Q: The site on the small heat shock protein hspL from Dictyostelium discoideum mixes hydrophobic side chains with polar and charged groups, mostly on strands. How does a nanobody cover the greasy parts without leaving the polar ones unpaired?

The target is: MNPVEDFTKLNLFGTFTNFVSAPVPFDCYHDPTKSETILVADLPGVLPNDMKVNVDKDKLIIQGKRECEKHDYLFSNRWCGSFIHHISFAKEVKASDVNVGLGEGILKITISNTPTNNVIGVKMSNNNKVEF

The starting nanobody is: EVQLVESGGGLVQAGGSLRLFCAASGFTISSYNVAWLRQAPGKRREWVAYIQDDGIKFYADSVRDRFTISRDNAKNTVSLQMNSLKPEDTAIYFCAAQKADDDDGFDPNSPDTHWGQGTQVTVSS

Computed backbone of the complex, before any changes:
Amino acid sequence: MNPVEDFTKLNLFGTFTNFVSAPVPFDCYHDPTKSETILVADLPGVLPNDMKVNVDKDKLIIQGKRECEKHDYLFSNRWCGSFIHHISFAKEVKASDVNVGLGEGILKITISNTPTNNVIGVKMSNNNKVEF
Amino acid sequence: EVQLVESGGGLVQAGGSLRLFCAASGFTISSYNVAWLRQAPGKRREWVAYIQDDGIKFYADSVRDRFTISRDNAKNTVSLQMNSLKPEDTAIYFCAAQKADDDDGFDPNSPDTHWGQGTQVTVSS
């Protein structure tokens, strides 16, 4: 029985000073009234020149970066670096159907003309090199 | 000679609509990413909307539900449909183009960016 004691230690002291950054999380849902697929992520400080979005047939490829100030940190656990997400669809995605909204720290990607259940795969990674 | 020329600006009542056009000459806009930026009096220039050569569109949050950027490669133009205009949208609007093979996304401060001269949009209350 180990979860309760480990949770108590974690809860008390901010012991997460050297976290490995998690991949940038995305939520995805479908709006059937508009036949749209929507992707949402929290990306504060990310601008259009920090992002690249591409369509390759049935795949949407989303890349981004956030550079952080360089200091001799006492501790550091903010996410900094790059991400890439590959989202696979059941049908071809047209680039002209892809709309990206970026502001107030939120990325919202809307893909028009998509049926319900059209997302068939997601591959996400962090990497330490900046790829755009 | 490479040029971008904006048109379609003017005076409009709040809640009204305008359509801006950005016409390219001396180069083929189909291989370019194109942005609209705006500058209000006494303010810094800010991005508004941007369209990649493949048609993927980006919007600033302040305009996302009101403005639509589109490209017409056959006419060598990009347009900005502006609906539900507010007095805060009053500005000079510029289009800017960069060759799409740049891996760094769209950077309006790059020296390789082609700029138009701007078109005035004025929204009265």

A: Comparing each candidate with the running best offers clues. All structures and outcomes here are computed, so experiments might tell a different story. Numbering is sequential along each chain and follows no antibody scheme.

Q: What happens with F58Y in CDR2 and F106L in CDR3?

A: This candidate ranks higher than the start and becomes the running best. The binder's Tyr58 rests against target Val53 and Val100, as phenylalanine does, and adds a hydrogen bond to the Val53 backbone. Binder residue 106 only grazes target Pro48 and Asn49 in either form. The new hydroxyl is a plausible source of the gain, though the two substitutions are not separated.

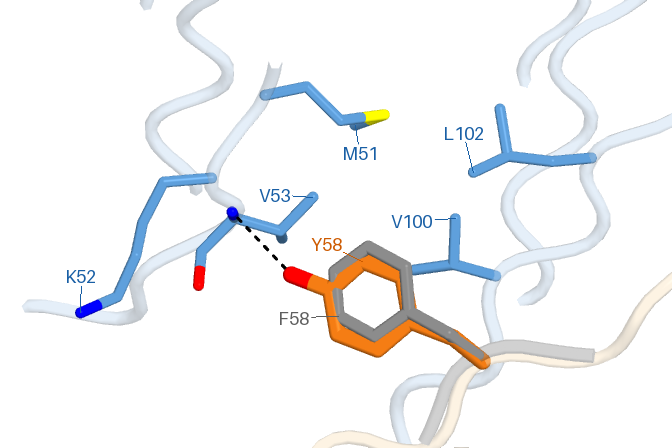
F58Y beside target Val53, Val100 and Leu102, with the old side chain gray, the new one orange and target residues blue. These views use one predicted model apiece and draw its polar contacts as dashes; the description keeps to bonds found in a majority of the models.

Q: And G105P, in CDR3?

A: It comes out behind and is dropped. The binder's Gly105 lies at the fringe of target Pro48, Asn49 and Met51, whereas proline settles against Asn49, Asp50 and Met51. That closer contact does not explain the loss.

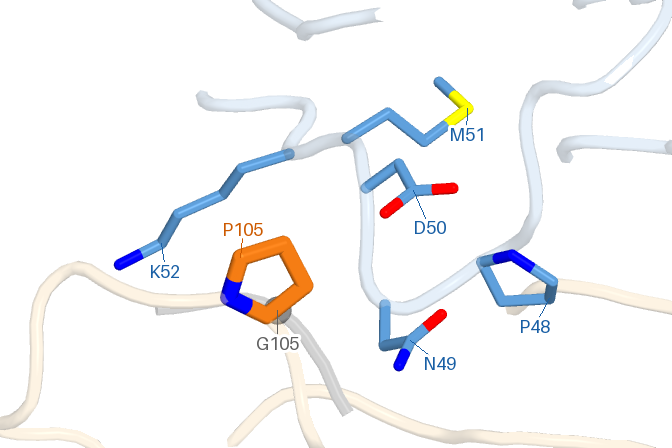
G105P with target Asn49, Asp50 and Met51.

Q: How about D54V, K57T and Y58F together in CDR2?

A: The candidate is far inferior by the score. Binder Val54 makes less contact with target Ala95 than aspartate does. Thr57 keeps the main-chain pairing with target Val98 and Val100, but trades lysine's hydrogen bond to the Ser96 backbone for one to Val98. Phe58 gives up the bond to target Val53. Any of these losses may matter, and new contacts from binder Tyr50 and Arg64 do not compensate.

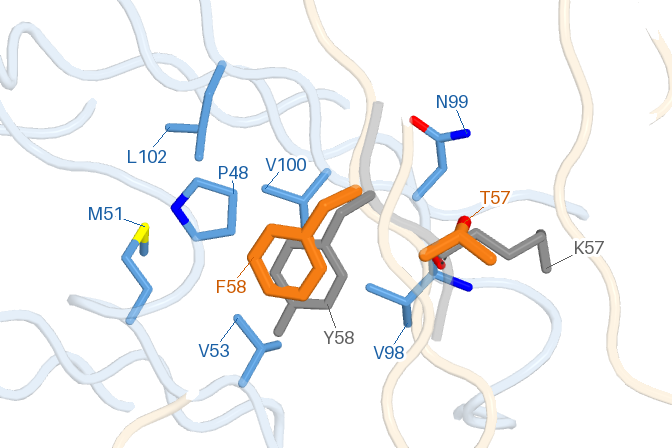
Y58F and K57T with target Pro48, Val53, Val98 and Val100.

Q: What does S31T do in CDR1?

A: It ranks about level, so the running best keeps Ser31. Neither side chain has a lasting contact with the target. The binder's framework Arg64 picks up contacts with target Gly101 and Lys108, to no evident benefit.

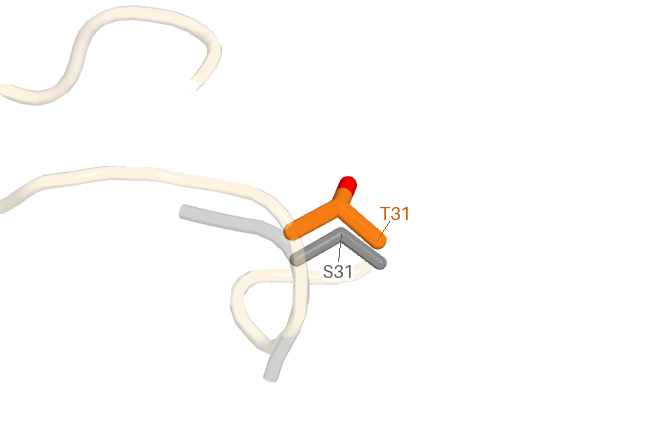
S31T, with no target residue near enough to draw.

Q: What about Q52I with Y59S, both in CDR2?

A: The pair ranks far lower. In the running best, binder Gln52 hydrogen-bonds to the backbone of target Val53, and Tyr59 pairs its main chain with target Val100 and Leu102. The candidate cannot be placed reliably on the target, so its contacts are unknown. Isoleucine has no side-chain group to replace glutamine's bond, which may contribute.

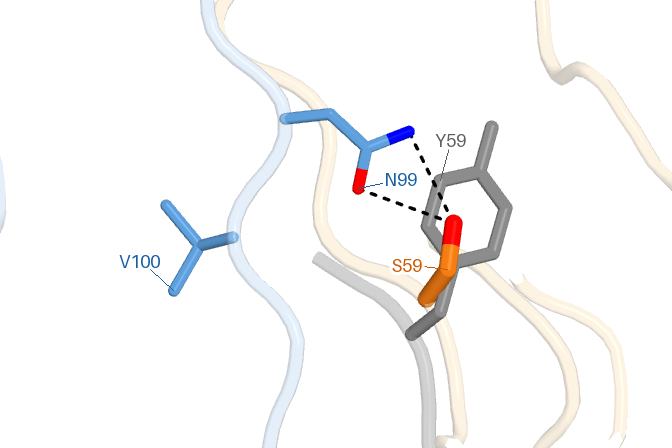
Y59S with target Asn99 and Val100.

Q: And Q52Y alongside D107T in CDR3?

A: This one falls far behind, and its predicted position is also uncertain. The binder's Asp107 only brushes target Asn49 beforehand, so suspicion falls more on replacing Gln52. A bulky ring may not fit where the slender amide reaches the target backbone, but that is an inference.

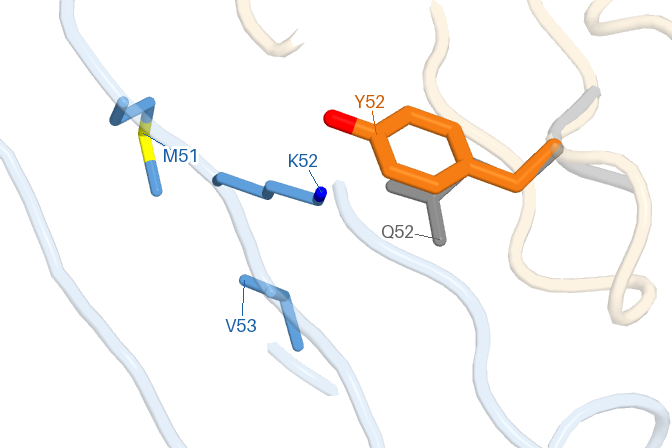
Q52Y with target Met51, Lys52 and Val53, the old binder overlaid on the new pose.

Q: How do K57Q and Y59T fare?

A: They are inferior by the score. Binder Gln57 preserves lysine's bonds to target Ser96, Val98 and Val100. Thr59 retains the main-chain pairing and adds a hydrogen bond to target Asn99, while binder Ile56 gains contact with target Val55. The contacts offer no clear reason for the drop.

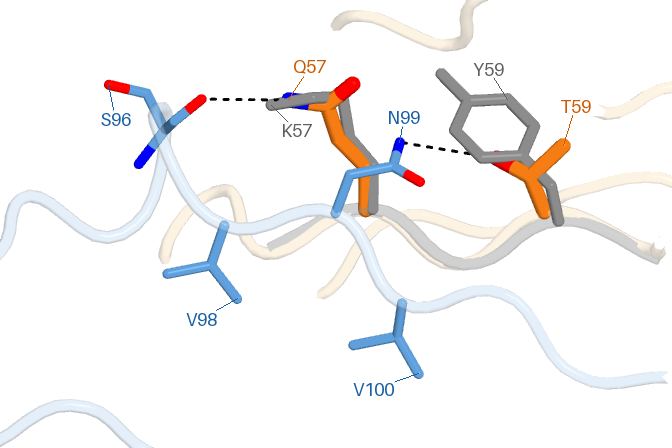
K57Q and Y59T with target Ser96, Val98, Asn99 and Val100.

Q: What comes of L106I in CDR3?

A: It ranks lower, and leucine stays. Binder Leu106 skims target Pro48 and Asn49, and isoleucine skims only Asn49, although binder Asp103 gains a hydrogen bond to target Gln63. Branching nearer the backbone might alter the loop's shape, but these contacts leave the cause open.

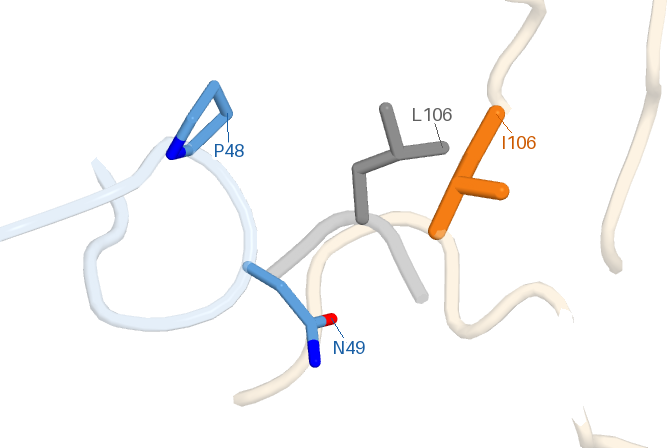
L106I with target Pro48 and Asn49.

Q: Suppose Q52N is combined with G105P?

A: That candidate comes out far behind. Binder Asn52 keeps an amide but is one carbon shorter, and the hydrogen bond to target Val53 disappears, suggesting that reach matters. Pro105 hardly meets target Asn49 here. Elsewhere, binder Trp47 and Asp61 lose contacts with target Leu102, and binder Asp54 comes away from target Ala95.

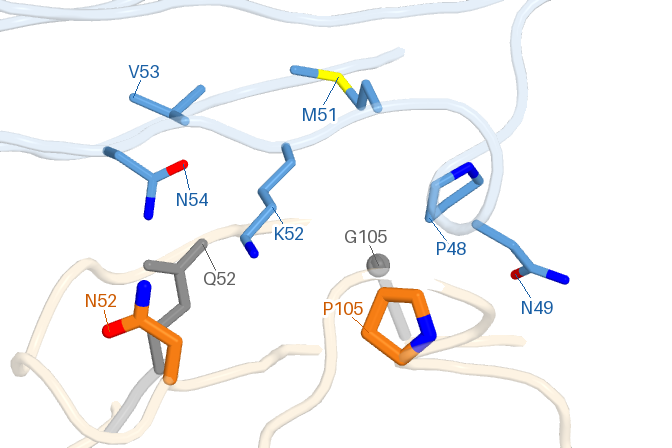
Q52N and G105P with target Asn49, Met51, Lys52 and Val53.

Q: What about T28S and N33D in CDR1, together with G105P?

A: The candidate is superior by the score, and all three substitutions enter the running best. Binder Asn33 has no stable target contact, but Asp33 forms a salt bridge with target Lys52. Pro105 lies against target Asn49 and Met51, while binder residue 28 stays out of contact. In CDR3, the Asp102 backbone now bonds to target Asn54 and Gln63, and Asp103 also bonds to Gln63. Since G105P alone ranks lower, the new charge pair is the likeliest contributor, perhaps in concert with proline.

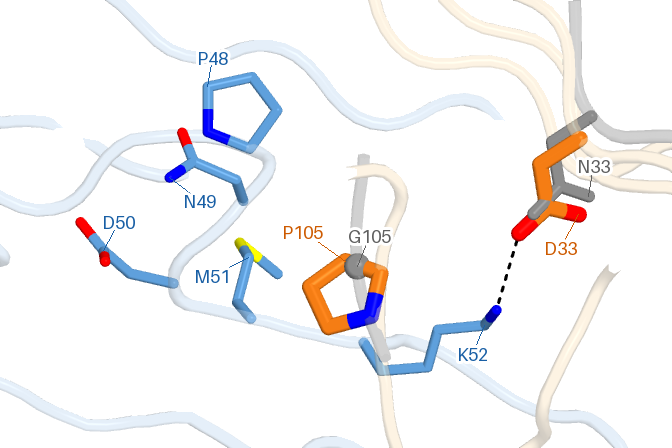
G105P and N33D with target Asn49, Met51 and Lys52.

Q: How does the set Q52E, Y58F and D104E compare?

A: It ranks far lower. Binder Glu52 gains a salt bridge with target Lys52 but loses the bond to the Val53 backbone, as does Phe58. Unlike glutamine, a charged glutamate cannot donate a hydrogen bond from its side chain. Binder Glu104 also loses the main-chain bond that Asp104 makes to target Lys52. The extra charge pair apparently cannot offset the combined losses.

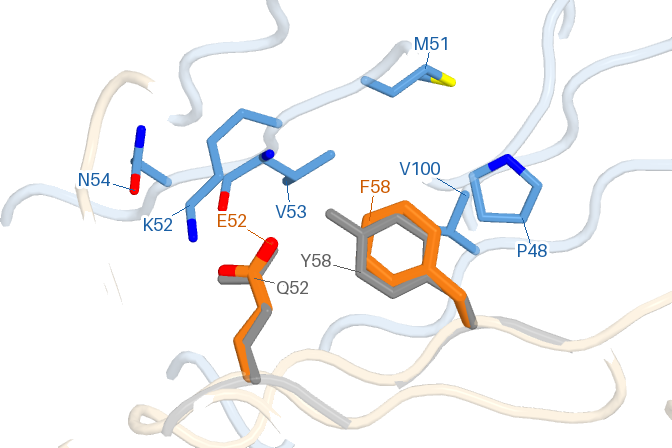
Y58F and Q52E with target Lys52, Val53 and Val100.

Q: And D33N, K57R and P105S?

A: By the score, this candidate is far inferior. Binder Asn33 forfeits the salt bridge to target Lys52, and Ser105 keeps contact with target Asn49 but not Met51. Arg57 holds on to target Ser96 and Val100 but no longer pairs with Val98. The binder's Asp101 and Asp102 also lose backbone bonds to target Lys52 and Asn54, respectively. No single substitution can take the blame.

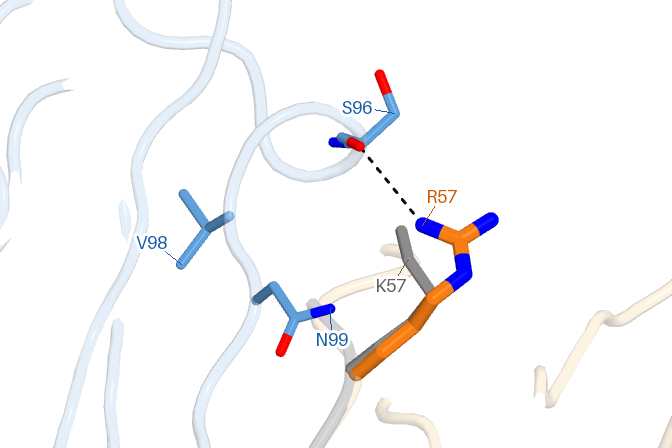
K57R with target Ser96, Val98 and Asn99.

Q: What does D104K do by itself in CDR3?

A: It comes out ahead and is carried forward. Binder residue 104 bonds to target Lys52 through its main chain, so the link survives the charge reversal, and binder Asp102 gains packing against target Asn54. Lysine may ease repulsion within a run of aspartates in the loop, which glutamate would not do. The contacts alone do not establish this.

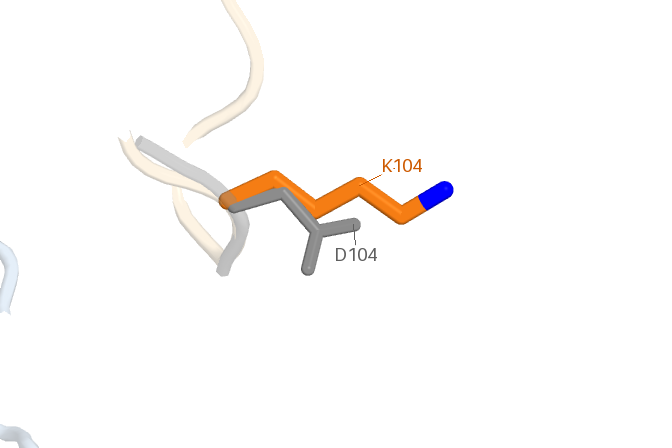
D104K, with no target residue close enough to be shown.

Q: What about I56L in CDR2 with D102L in CDR3?

A: The result is roughly a tie, leaving the running best unchanged. Binder Leu56 keeps isoleucine's contacts with target Val53, Ala95 and Val98, but not Asn54. Binder Leu102 stops packing against target Asn54 yet retains the main-chain bonds to Asn54 and Gln63, which may explain the tolerance. In the framework, Trp47 gains contact with target Asn49, and Asp61 loses it with target Gly103.

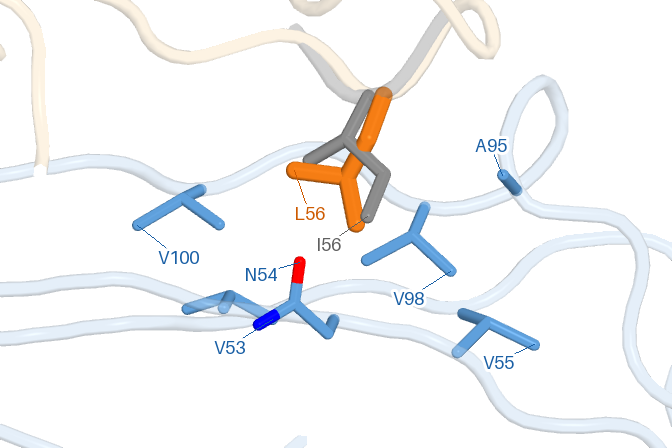
I56L with target Val53, Asn54, Ala95 and Val98.

Q: How does D54F fare in CDR2?

A: It ranks lower. Binder Asp54 sits against target Ala95, whereas the larger phenylalanine only grazes Ala95 and Ser96. Binder Tyr59 loses its main-chain bond to target Leu102, even as binder Ile56 and Pro105 gain contacts. Valine also sits loosely at this position, so a hydrophobic side chain may find little to bury against.

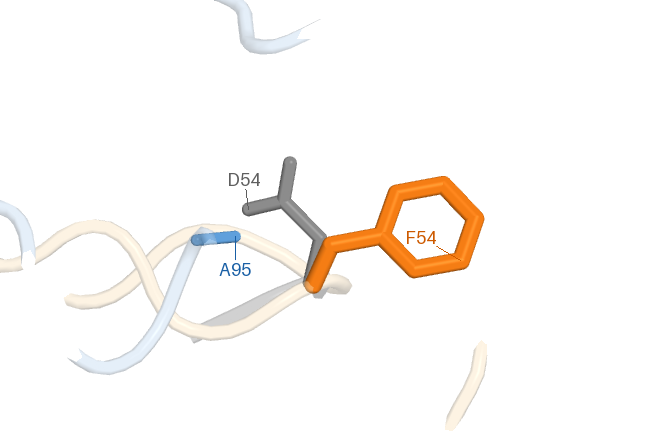
D54F with target Ala95.

Q: And I56L paired with K57Y?

A: This candidate comes out slightly ahead, and both substitutions are kept. Binder Leu56 gives up target Asn54 but adds a main-chain bond to Ala95. Tyr57 loses the bond to target Ser96, keeps the pairing with Val98 and Val100, lies against Val98 and Asn99, and bonds to Asn99 through its backbone. Binder Trp47 engages target Asn49. However, binder Tyr58 trades its packing and hydrogen bond with target Val53 for contact with Pro48, and Tyr59 loses its bond to target Leu102. Such exchanges may explain the narrow margin.

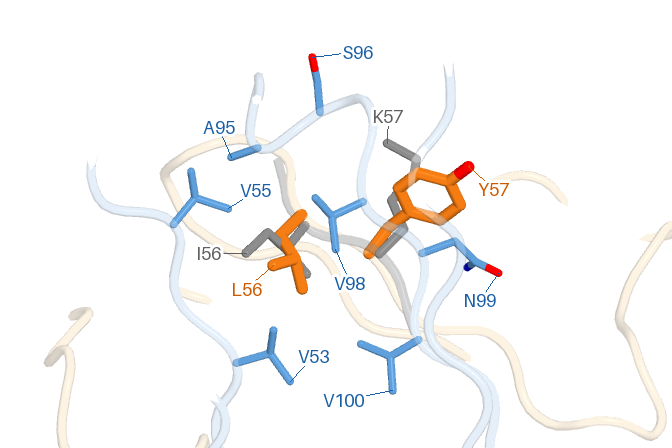
I56L and K57Y with target Val53, Ala95, Val98 and Asn99.

Q: Which design is best overall?

A: That last candidate, which ranks far higher than the start and has a confidently predicted interface. It carries T28S, N33D, I56L, K57Y, F58Y, D104K, G105P and F106L.

Its sequence is: EVQLVESGGGLVQAGGSLRLFCAASGFSISSYDVAWLRQAPGKRREWVAYIQDDGLYYYADSVRDRFTISRDNAKNTVSLQMNSLKPEDTAIYFCAAQKADDDKPLDPNSPDTHWGQGTQVTVSS

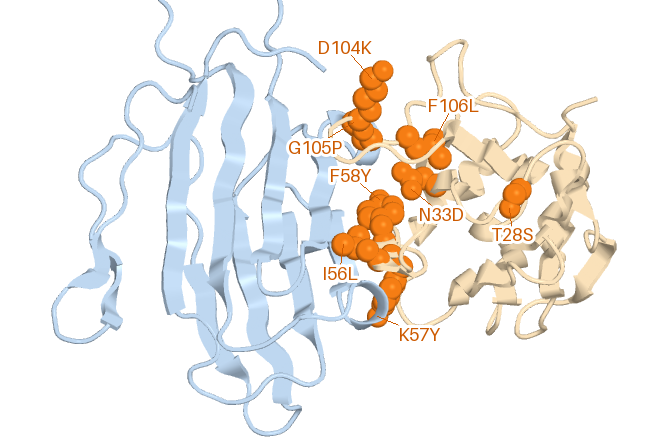
The whole final complex, with the target pale blue, the binder pale orange and side chains that differ from the start as orange spheres.

Q: So what does this target want from a binder?

A: The predictions favor a CDR2 whose main chain, at positions 56, 57 and 59, pairs with target Ala95, Val98 and Val100. Leucine or isoleucine at 56 and tyrosines at 57 and 58 cover the neighboring surface, with lysine also serviceable at 57 and tyrosine retained at 59. Binder Gln52 appears to supply the length and hydrogen-bonding chemistry for the target's Val53 backbone.

They also favor an aspartate at binder position 33 facing target Lys52 and, in that company, Pro105 against target Asn49 and Met51. CDR3 holds target Lys52, Asn54 and Gln63 largely through its backbone, with lysine preferred over aspartate at 104, while framework Trp47 covers target Pro48 and Asn49.

They disfavor phenylalanine at binder position 54, isoleucine at 106 and G105P on its own. Every candidate that replaces binder Gln52 or Tyr59, or returns Tyr58 to phenylalanine, also ranks lower, though always with other substitutions present. Added contacts alone are a poor guide to predicted binding.